Student: The target is a virion structural protein, with this sequence: MANTFKVVNFAAEPNTAGANSGAAYDVYTAGSGVTAIVLGLVLANIHTSQITADVRLVSTTSARGGNNDVANGTSVIIAGAPIPVGSSLEIMSGNKVVLEAGDKLSIDCSVADKLSGTLSIMEIT

The starting minibinder is: SEAERQIMLKGTRRLLRHAIREFTEMGPTVNIRQAVESMRENTEDPLMFKGMVKIFYEVLEELGAPVINENQ

Computed backbone of the complex, before any changes:
């Protein structure tokens, strides 16, 4: 068993596609044979005005009967959170959110290519 | 841009301080080679990568975190 400290960036600016309004970006997918523990996520606003950000956990969940529709396994961690100019939002620190193999963290923001982020994880293999 | 990079790196420092502390408190030792390689693989901007590595070393020293630097 190995416990590996890893840092995952996604850069919306200056060089790469990042979160887009209306199109979520999968910043991390836990690989085959991997259990990942999220140590924290920072979302930076690199725009010249306020942006808002969404963060979702996408996992495989068996369908449930009844009146609740949780079959698709997507849960919202934050929705429409405002990030001021020149600022960043730190989330999930201390929560130890767990991703099983195939699970994803997905993000989106109100302004194309103006959200950047850094994710720190522990991968258990 | 440099201004954008500084916003990102300021956030990265706060994140790494918490993440490294929590990781080591759970018991494992930070492997410098593996961590830096993950940064290299996941950071396209060479100036951002360089800044992240610098901050990573600064936070390790600040926390006195136990480290190994090998690929065992």
């Amino acid at each position: 068993m190995a416990n590996t400290f890893k840092v995952v960036n996604f850069a919306a600016e200056p060089n790469t596609a990042g979160a887009n309004s209306g199109a979520a970006y999968d910043v991390y997918t836990a690989g085959s044979g991997v259990t990942a523990i999220v140590l924290g996520l920072v979302l930076a606003n690199i725009h010249t005005s306020q942006i808002t950000a969404d963060v979702r956990l996408v996992s495989t969940t068996s369908a449930r009967g009844g009146n609740n529709d949780v079959a698709n396994g997507t849960s919202v961690i934050i929705a429409g959170a405002p990030i001021p100019v020149g600022s960043s939002l730190e989330i999930m620190s201390g929560n130890k959110v767990v991703l099983e193999a195939g699970d994803k963290l997905s993000i989106d923001c109100s302004v194309a290519d103006k959200l950047s982020g850094t994710l720190s994880i522990m991968e258990i293999t | 841009s440099e201004a954008e990079r500084q916003i990102m790196l300021k956030g990265t420092r706060r994140l790494l301080r918490h993440a490294i502390r929590e990781f080591t408190e759970m018991g494992p030792t930070v492997n410098i080679r593996q961590a830096v390689e993950s940064m290299r693989e996941n950071t396209e901007d060479p100036l951002m990568f360089k800044g992240m590595v610098k901050i990573f070393y600064e936070v390790l020293e600040e926390l006195g975190a136990p480290v190994i630097n090998e690929n065992q």

All structures and outcomes here come from computed predictions, not from measurements.

What happens when the binder swaps histidine 18 to serine and aspartate 45 to leucine?

Tutor: The variant badly underperforms its parent, the starting design, in silico. His18, in helix 1, rests against target Ser93 and hydrogen-bonds to the backbone of target Gly94, while loop residue Asp45 has no lasting contact. The variant cannot be placed reliably, so neither swap can be singled out, and both are dropped.

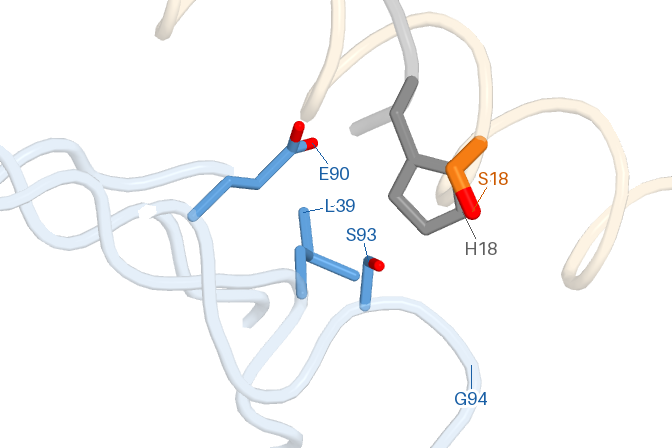
Histidine 18 to serine, with the old side chain in gray, the new in orange, and target Leu39, Glu90, Ser93 and Gly94 in blue. Only one of the repeated predictions is pictured each time, with dashes for its possible hydrogen bonds; the description keeps to bonds found in a majority of the models.

Student: What about isoleucine 7 to histidine, in helix 1?

Tutor: It performs about as well as the parent. Ile7 lies against target Gly86. Histidine keeps that contact, reaches target Ser87 and hydrogen-bonds to the backbones of target Asn45 and Ser87, while binder Arg14 gains a salt bridge to target Glu90. These polar contacts may only repay the cost of shedding water. Ile7 stays.

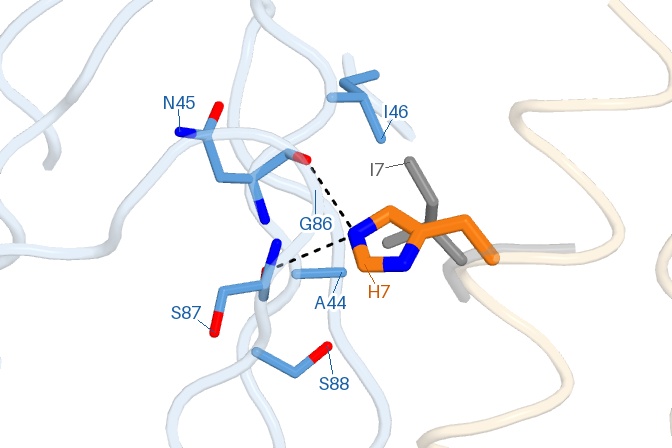
Isoleucine 7 to histidine, near target Asn45, Gly86 and Ser87.

Student: And methionine 39 to proline with glutamate 44 to glycine?

Tutor: That pair underperforms by a wide margin. Met39, in helix 2, touches target Val7, and loop residue Glu44 has no regular partner. No dependable binding arrangement emerges for the variant. Proline may disrupt the helix and glycine may loosen the loop, but their effects cannot be separated.

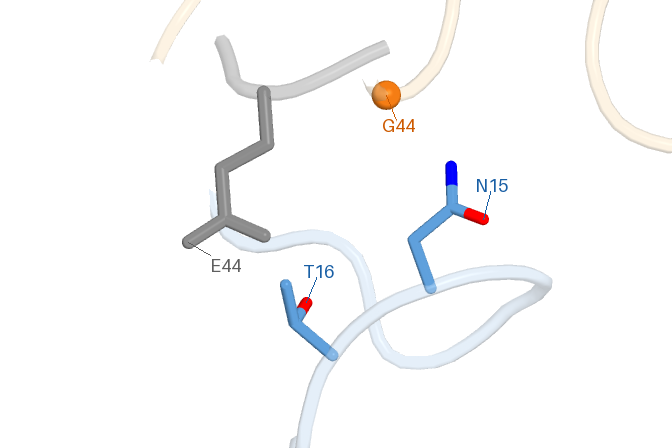
Glutamate 44 to glycine, overlaid on the parent's pose near target Asn15 and Thr16.

Student: How do serine 1 to aspartate and alanine 35 to leucine fare?

Tutor: They underperform heavily. Position 1 stays free of the target. Ala35, in helix 2, just grazes target Phe5, whereas leucine presses against target Phe5, Lys6 and Val7, and binder Met8 loses target Ile46. The extra bulk may shift the binder, though the aspartate could also contribute.

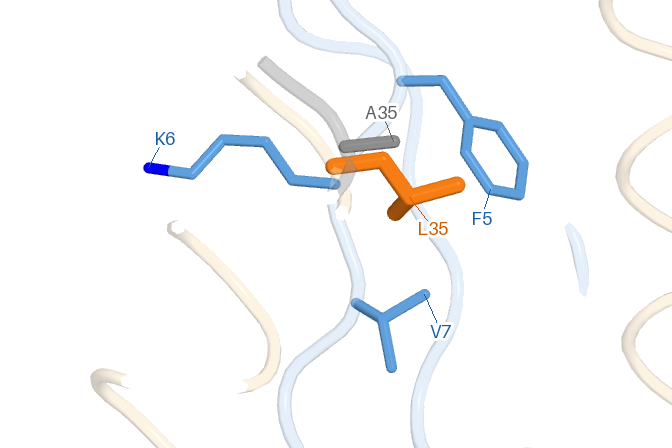
Alanine 35 to leucine, beside target Phe5, Lys6 and Val7.

Student: What does phenylalanine 23 to glutamine do?

Tutor: On its own, it makes the design severely underperform. From helix 1, the Phe23 ring nestles among target Asn3, Thr4, Phe5, Leu39 and Met122. With glutamine, the prediction finds no convincing placement. A flexible polar side chain probably cannot replace a broad ring on this largely hydrophobic patch.

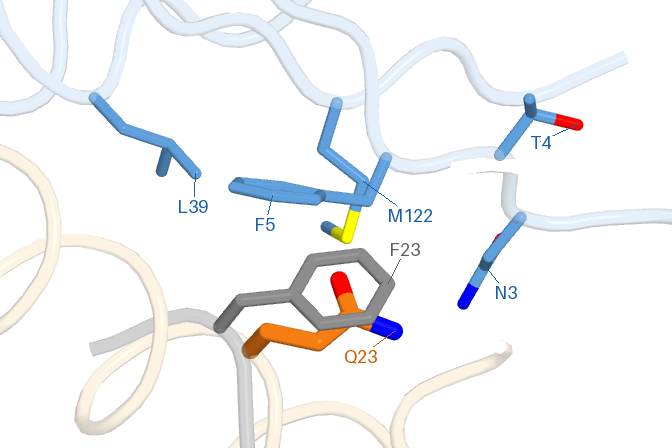
Phenylalanine 23 to glutamine, among target Asn3, Thr4, Phe5, Leu39 and Met122.

Student: And asparagine 42 to glutamine, in helix 2?

Tutor: The result is roughly level with the parent. Asn42 contacts target Val8, and the longer glutamine also reaches target Asn9. Extending the same amide chemistry apparently adds little, so the swap is not kept.

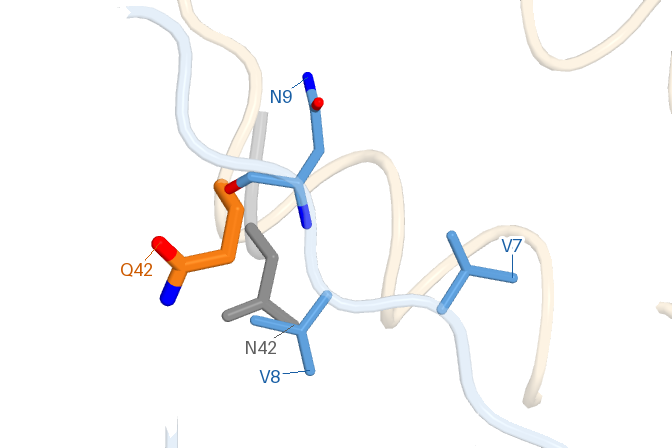
Asparagine 42 to glutamine, alongside target Val7, Val8 and Asn9.

Student: What comes of glutamate 22 to methionine plus asparagine 42 to isoleucine?

Tutor: This variant underperforms. Glu22, in helix 1, touches target Leu39 and forms a salt bridge with target Lys96, but methionine retains only Leu39. Ile42 adds target Asn9 to the Val8 contact, and binder Met8 loses target Ile46. Losing the charge pair is a plausible cause, though it is not isolated.

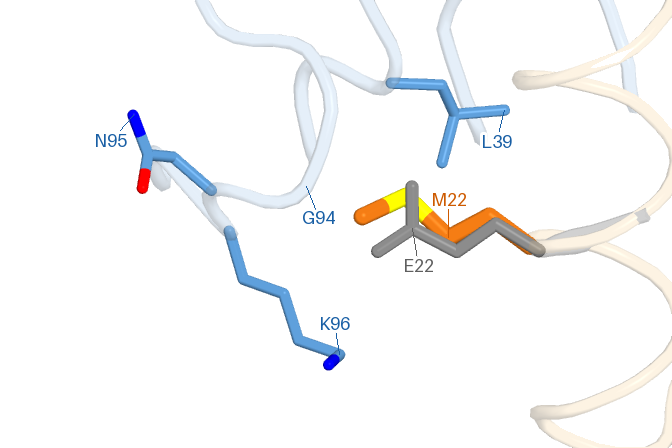
Glutamate 22 to methionine, near target Leu39, Gly94 and Lys96.

Student: How about histidine 18 to glutamine?

Tutor: It roughly matches the parent in silico. Glutamine loses the hydrogen bond to target Gly94 and only brushes target Ser93. Binder Arg14 also loses its hydrogen bond to target Ser88, while binder Thr43 settles against target Asn9. The histidine's contacts therefore seem dispensable, but with no gain, the parent stays.

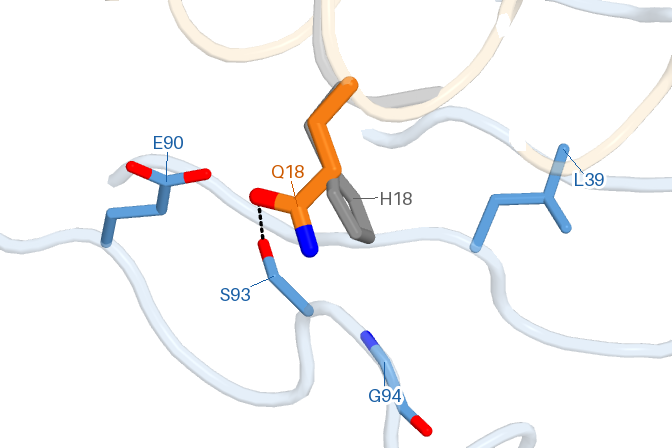
Histidine 18 to glutamine, beside target Ser93 and Gly94.

Student: What about methionine 39 to phenylalanine with glutamate 44 to leucine?

Tutor: Together they underperform. Phe39 meets target Val7 as methionine does, and Leu44 scarcely reaches target Glu13. Binder Arg14 gains a salt bridge to target Glu90 and binder Asn42 a hydrogen bond to the Val7 backbone, while binder Leu15 loses target Leu119. These mixed changes do not clearly explain the decline.

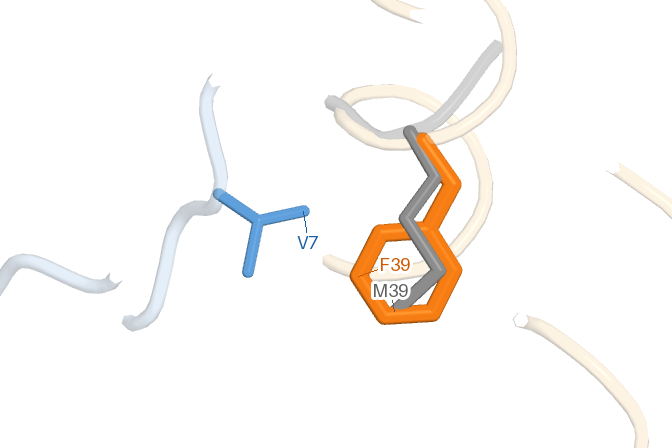
Methionine 39 to phenylalanine, next to target Val7.

Student: And asparagine 42 to arginine?

Tutor: It outperforms the parent in silico and takes its place. Arginine keeps the contact with target Val8, adds target Asn9 and hydrogen-bonds to the backbone of target Val27. Binder Val30 also comes against target Phe5. Since glutamine reaches Asn9 without benefit, the advantage probably lies in arginine's longer reach as a hydrogen-bond donor.

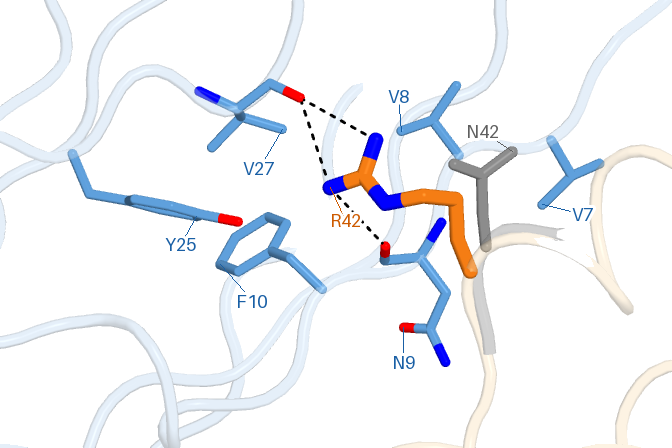
Asparagine 42 to arginine, with target Val8, Asn9, Tyr25 and Val27.

Student: With Arg42 in place, what do leucine 16 to phenylalanine and phenylalanine 23 to leucine do?

Tutor: They greatly underperform the new parent. In helix 1, position 16 trades target Phe5 for Val7, and Leu23 holds only target Phe5 and Met122, giving up Asn3, Thr4 and Leu39. Binder Ala19 and Val30 also lose Phe5. The pair appears to unravel the hydrophobic cluster around that target ring.

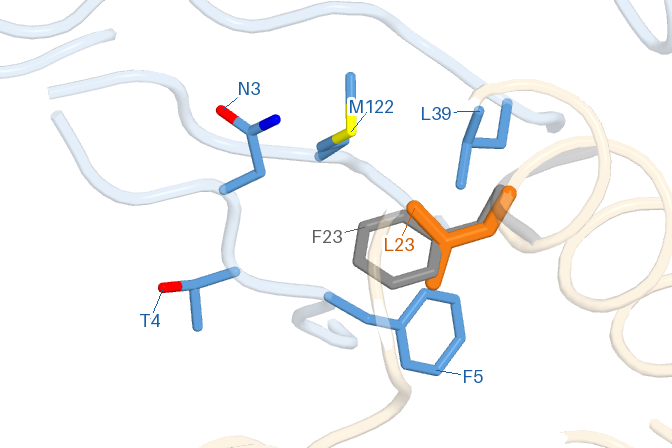
Phenylalanine 23 to leucine, among target Asn3, Thr4, Phe5, Leu39 and Met122.

Student: How does glycine 11 to serine do with methionine 39 to leucine?

Tutor: The combination underperforms. Gly11, in helix 1, skims target Val42 and Ser88, whereas serine leans on Val42. Leu39 makes only glancing contact with target Val7 and Asn9. Binder Met8 shifts from target Ile46 to Ala44 and Gly117, and binder Leu15 loses target Leu119 and Ser120. Either crowding at 11 or looser packing at 39 could be responsible.

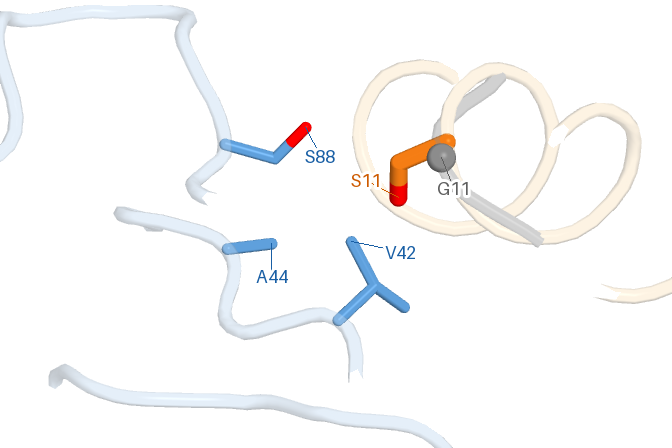
Glycine 11 to serine, facing target Val42, Ala44 and Ser88.

Student: What about glutamate 22 to aspartate and methionine 52 to phenylalanine?

Tutor: There is little change, and neither is kept. In this parent, Glu22 hydrogen-bonds to the backbone of target Gly94, while the shorter aspartate hardly reaches target Leu39, Gly94 or Lys96. Position 52, in helix 3, touches target Asn9 either way. Contacts along helix 1 rearrange, with no evident net effect.

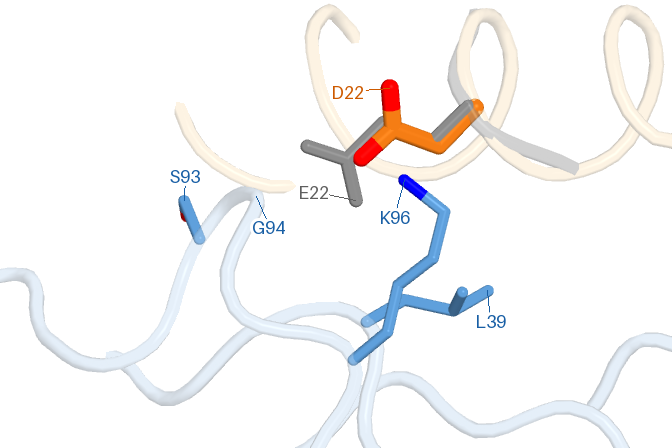
Glutamate 22 to aspartate, near target Leu39, Gly94 and Lys96.

Student: And glutamate 4 to proline with glutamine 34 to methionine?

Tutor: This variant outperforms and becomes the parent. Position 4 still touches target Ile46, and position 34, in helix 2, still touches target Thr4. Binder Glu22 now lies against target Leu39 and Lys96, and binder Met8 exchanges target Ile46 for Gly117. Proline is often tolerated near a helix's start, as here, and less polar side chains may suit both contacts, but neither swap can take sole credit.

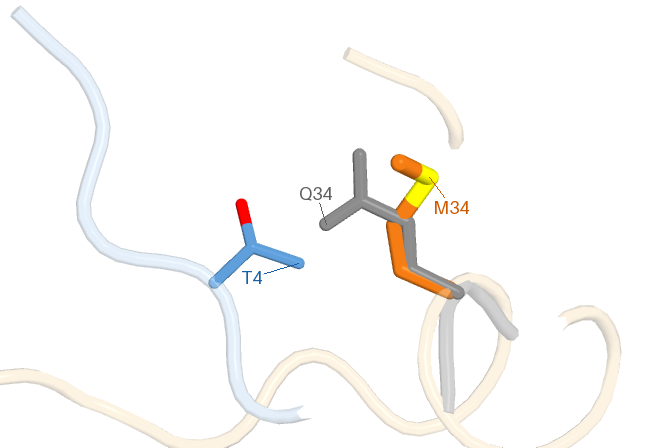
Glutamine 34 to methionine, beside target Thr4.

Student: What follows from leucine 15 to tyrosine and phenylalanine 23 to tyrosine?

Tutor: The design underperforms drastically. Leu15, in helix 1, sits against target Gly40, Val42, Thr118 and Ser120, and Phe23 fills the patch around target Phe5. The variant has no trustworthy pose. Tyrosine may be too large at 15, or may bury an unpaired hydroxyl at 23.

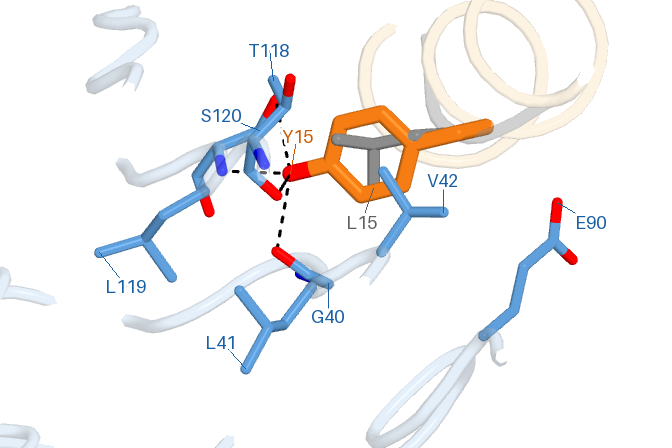
Leucine 15 to tyrosine, with target Gly40, Val42, Thr118 and Ser120.

Student: How about serine 1 to phenylalanine and methionine 26 to glutamate?

Tutor: They underperform by a large margin. Phe1 finds target Val85, where serine has no partner. Met26, in helix 1, lies against target Lys96 and Met122, and glutamate replaces that packing with a salt bridge to Lys96. Binder Glu22 stops packing against that lysine, and binder Arg42 against target Asn9. The charge pair may be a poor substitute for nonpolar coverage, though Phe1 could share the blame.

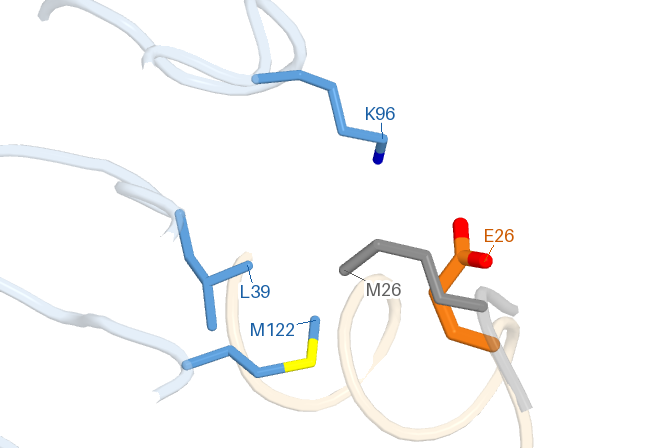
Methionine 26 to glutamate, near target Leu39, Lys96 and Met122.

Student: What does leucine 47 to glutamate do?

Tutor: It comes out about even with the parent. Neither side chain at this helix 3 position consistently meets the target, which probably explains the indifference. Leu47 stays.

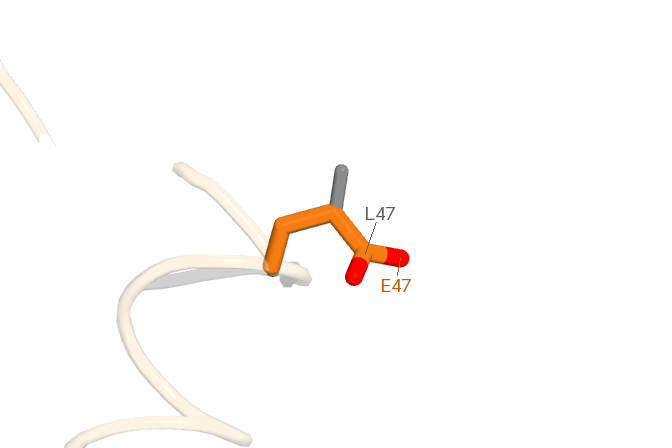
Leucine 47 to glutamate, with no target residue close enough to show.

Student: And alanine 35 to asparagine?

Tutor: That single swap sharply underperforms. Alanine only brushes target Phe5, yet with asparagine the binder has no reliable placement. Together with the earlier leucine variant, this suggests a space too tight for larger side chains, polar or not.

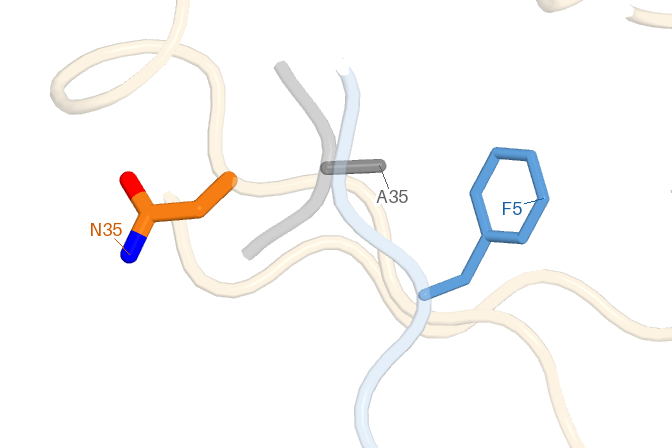
Alanine 35 to asparagine, overlaid on the parent's pose beside target Phe5.

Student: What about threonine 12 to valine with arginine 33 to histidine?

Tutor: The pair outperforms the parent in silico, and both are kept. Thr12, in helix 1, hydrogen-bonds to target Thr118, whereas the similarly shaped valine makes a nonpolar contact with it. Position 33, in helix 2, has no persistent contact either way, and binder Met8 loses target Gly117. Valine may be easier to bury, but an indirect effect of His33 cannot be excluded.

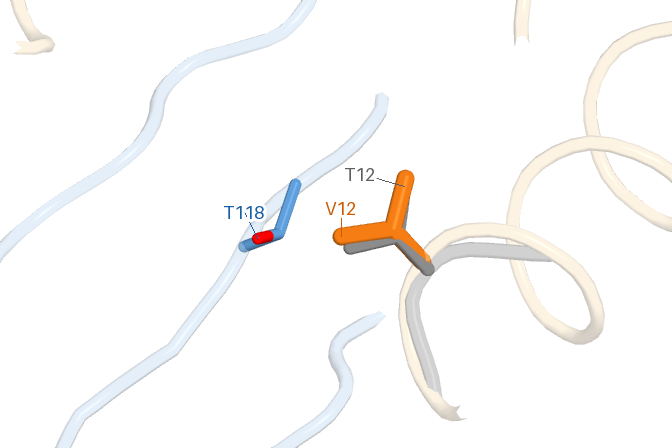
Threonine 12 to valine, next to target Thr118.

Student: Which design is best overall?

Tutor: That last variant, which far outperforms the starting design in silico and has a confidently predicted interface. It carries Pro4, Val12, His33, Met34 and Arg42: SEAPRQIMLKGVRRLLRHAIREFTEMGPTVNIHMAVESMRERTEDPLMFKGMVKIFYEVLEELGAPVINENQ

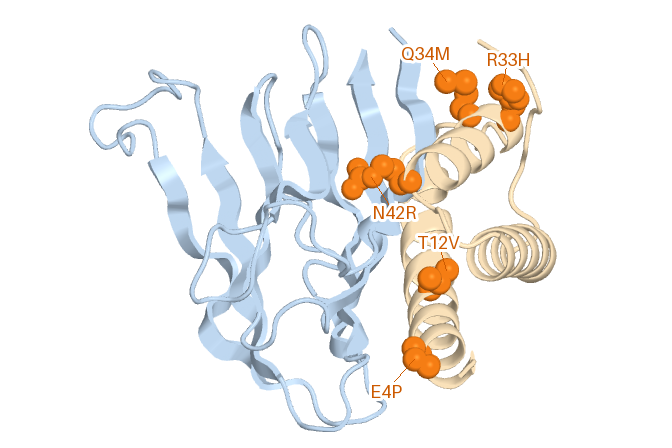
The final complex, with the target in pale blue, the binder in pale orange and the side chains that differ from the start as orange spheres.

Student: So what does this target want from a binder?

Tutor: The predictions favor hydrophobic coverage of its strands. Binder Phe23 has the clearest support, in a cluster with binder Leu16, Ala19, Ile20, Val30 and Phe56 around target Phe5. Binder Leu15 covers target Gly40 and Val42, Met26 covers target Met122, and Met39 covers target Val7, although the evidence for these comes from paired swaps. The same caution applies to nonpolar Pro4, Val12 and Met34.

Among polar contacts, they favor arginine at binder position 42, which in the final model hydrogen-bonds to target Tyr25 and the backbones of target Asn9 and Val27. An acidic residue at binder position 22, near target Lys96, may also help.

They favor keeping binder Ala35 small, and perhaps Gly11 too. The changes to avoid are replacing the binder's Phe23 and, more tentatively, adding bulk at 15, charge at 26 or proline within helix 2. Extra contacts alone do not reliably improve predicted binding.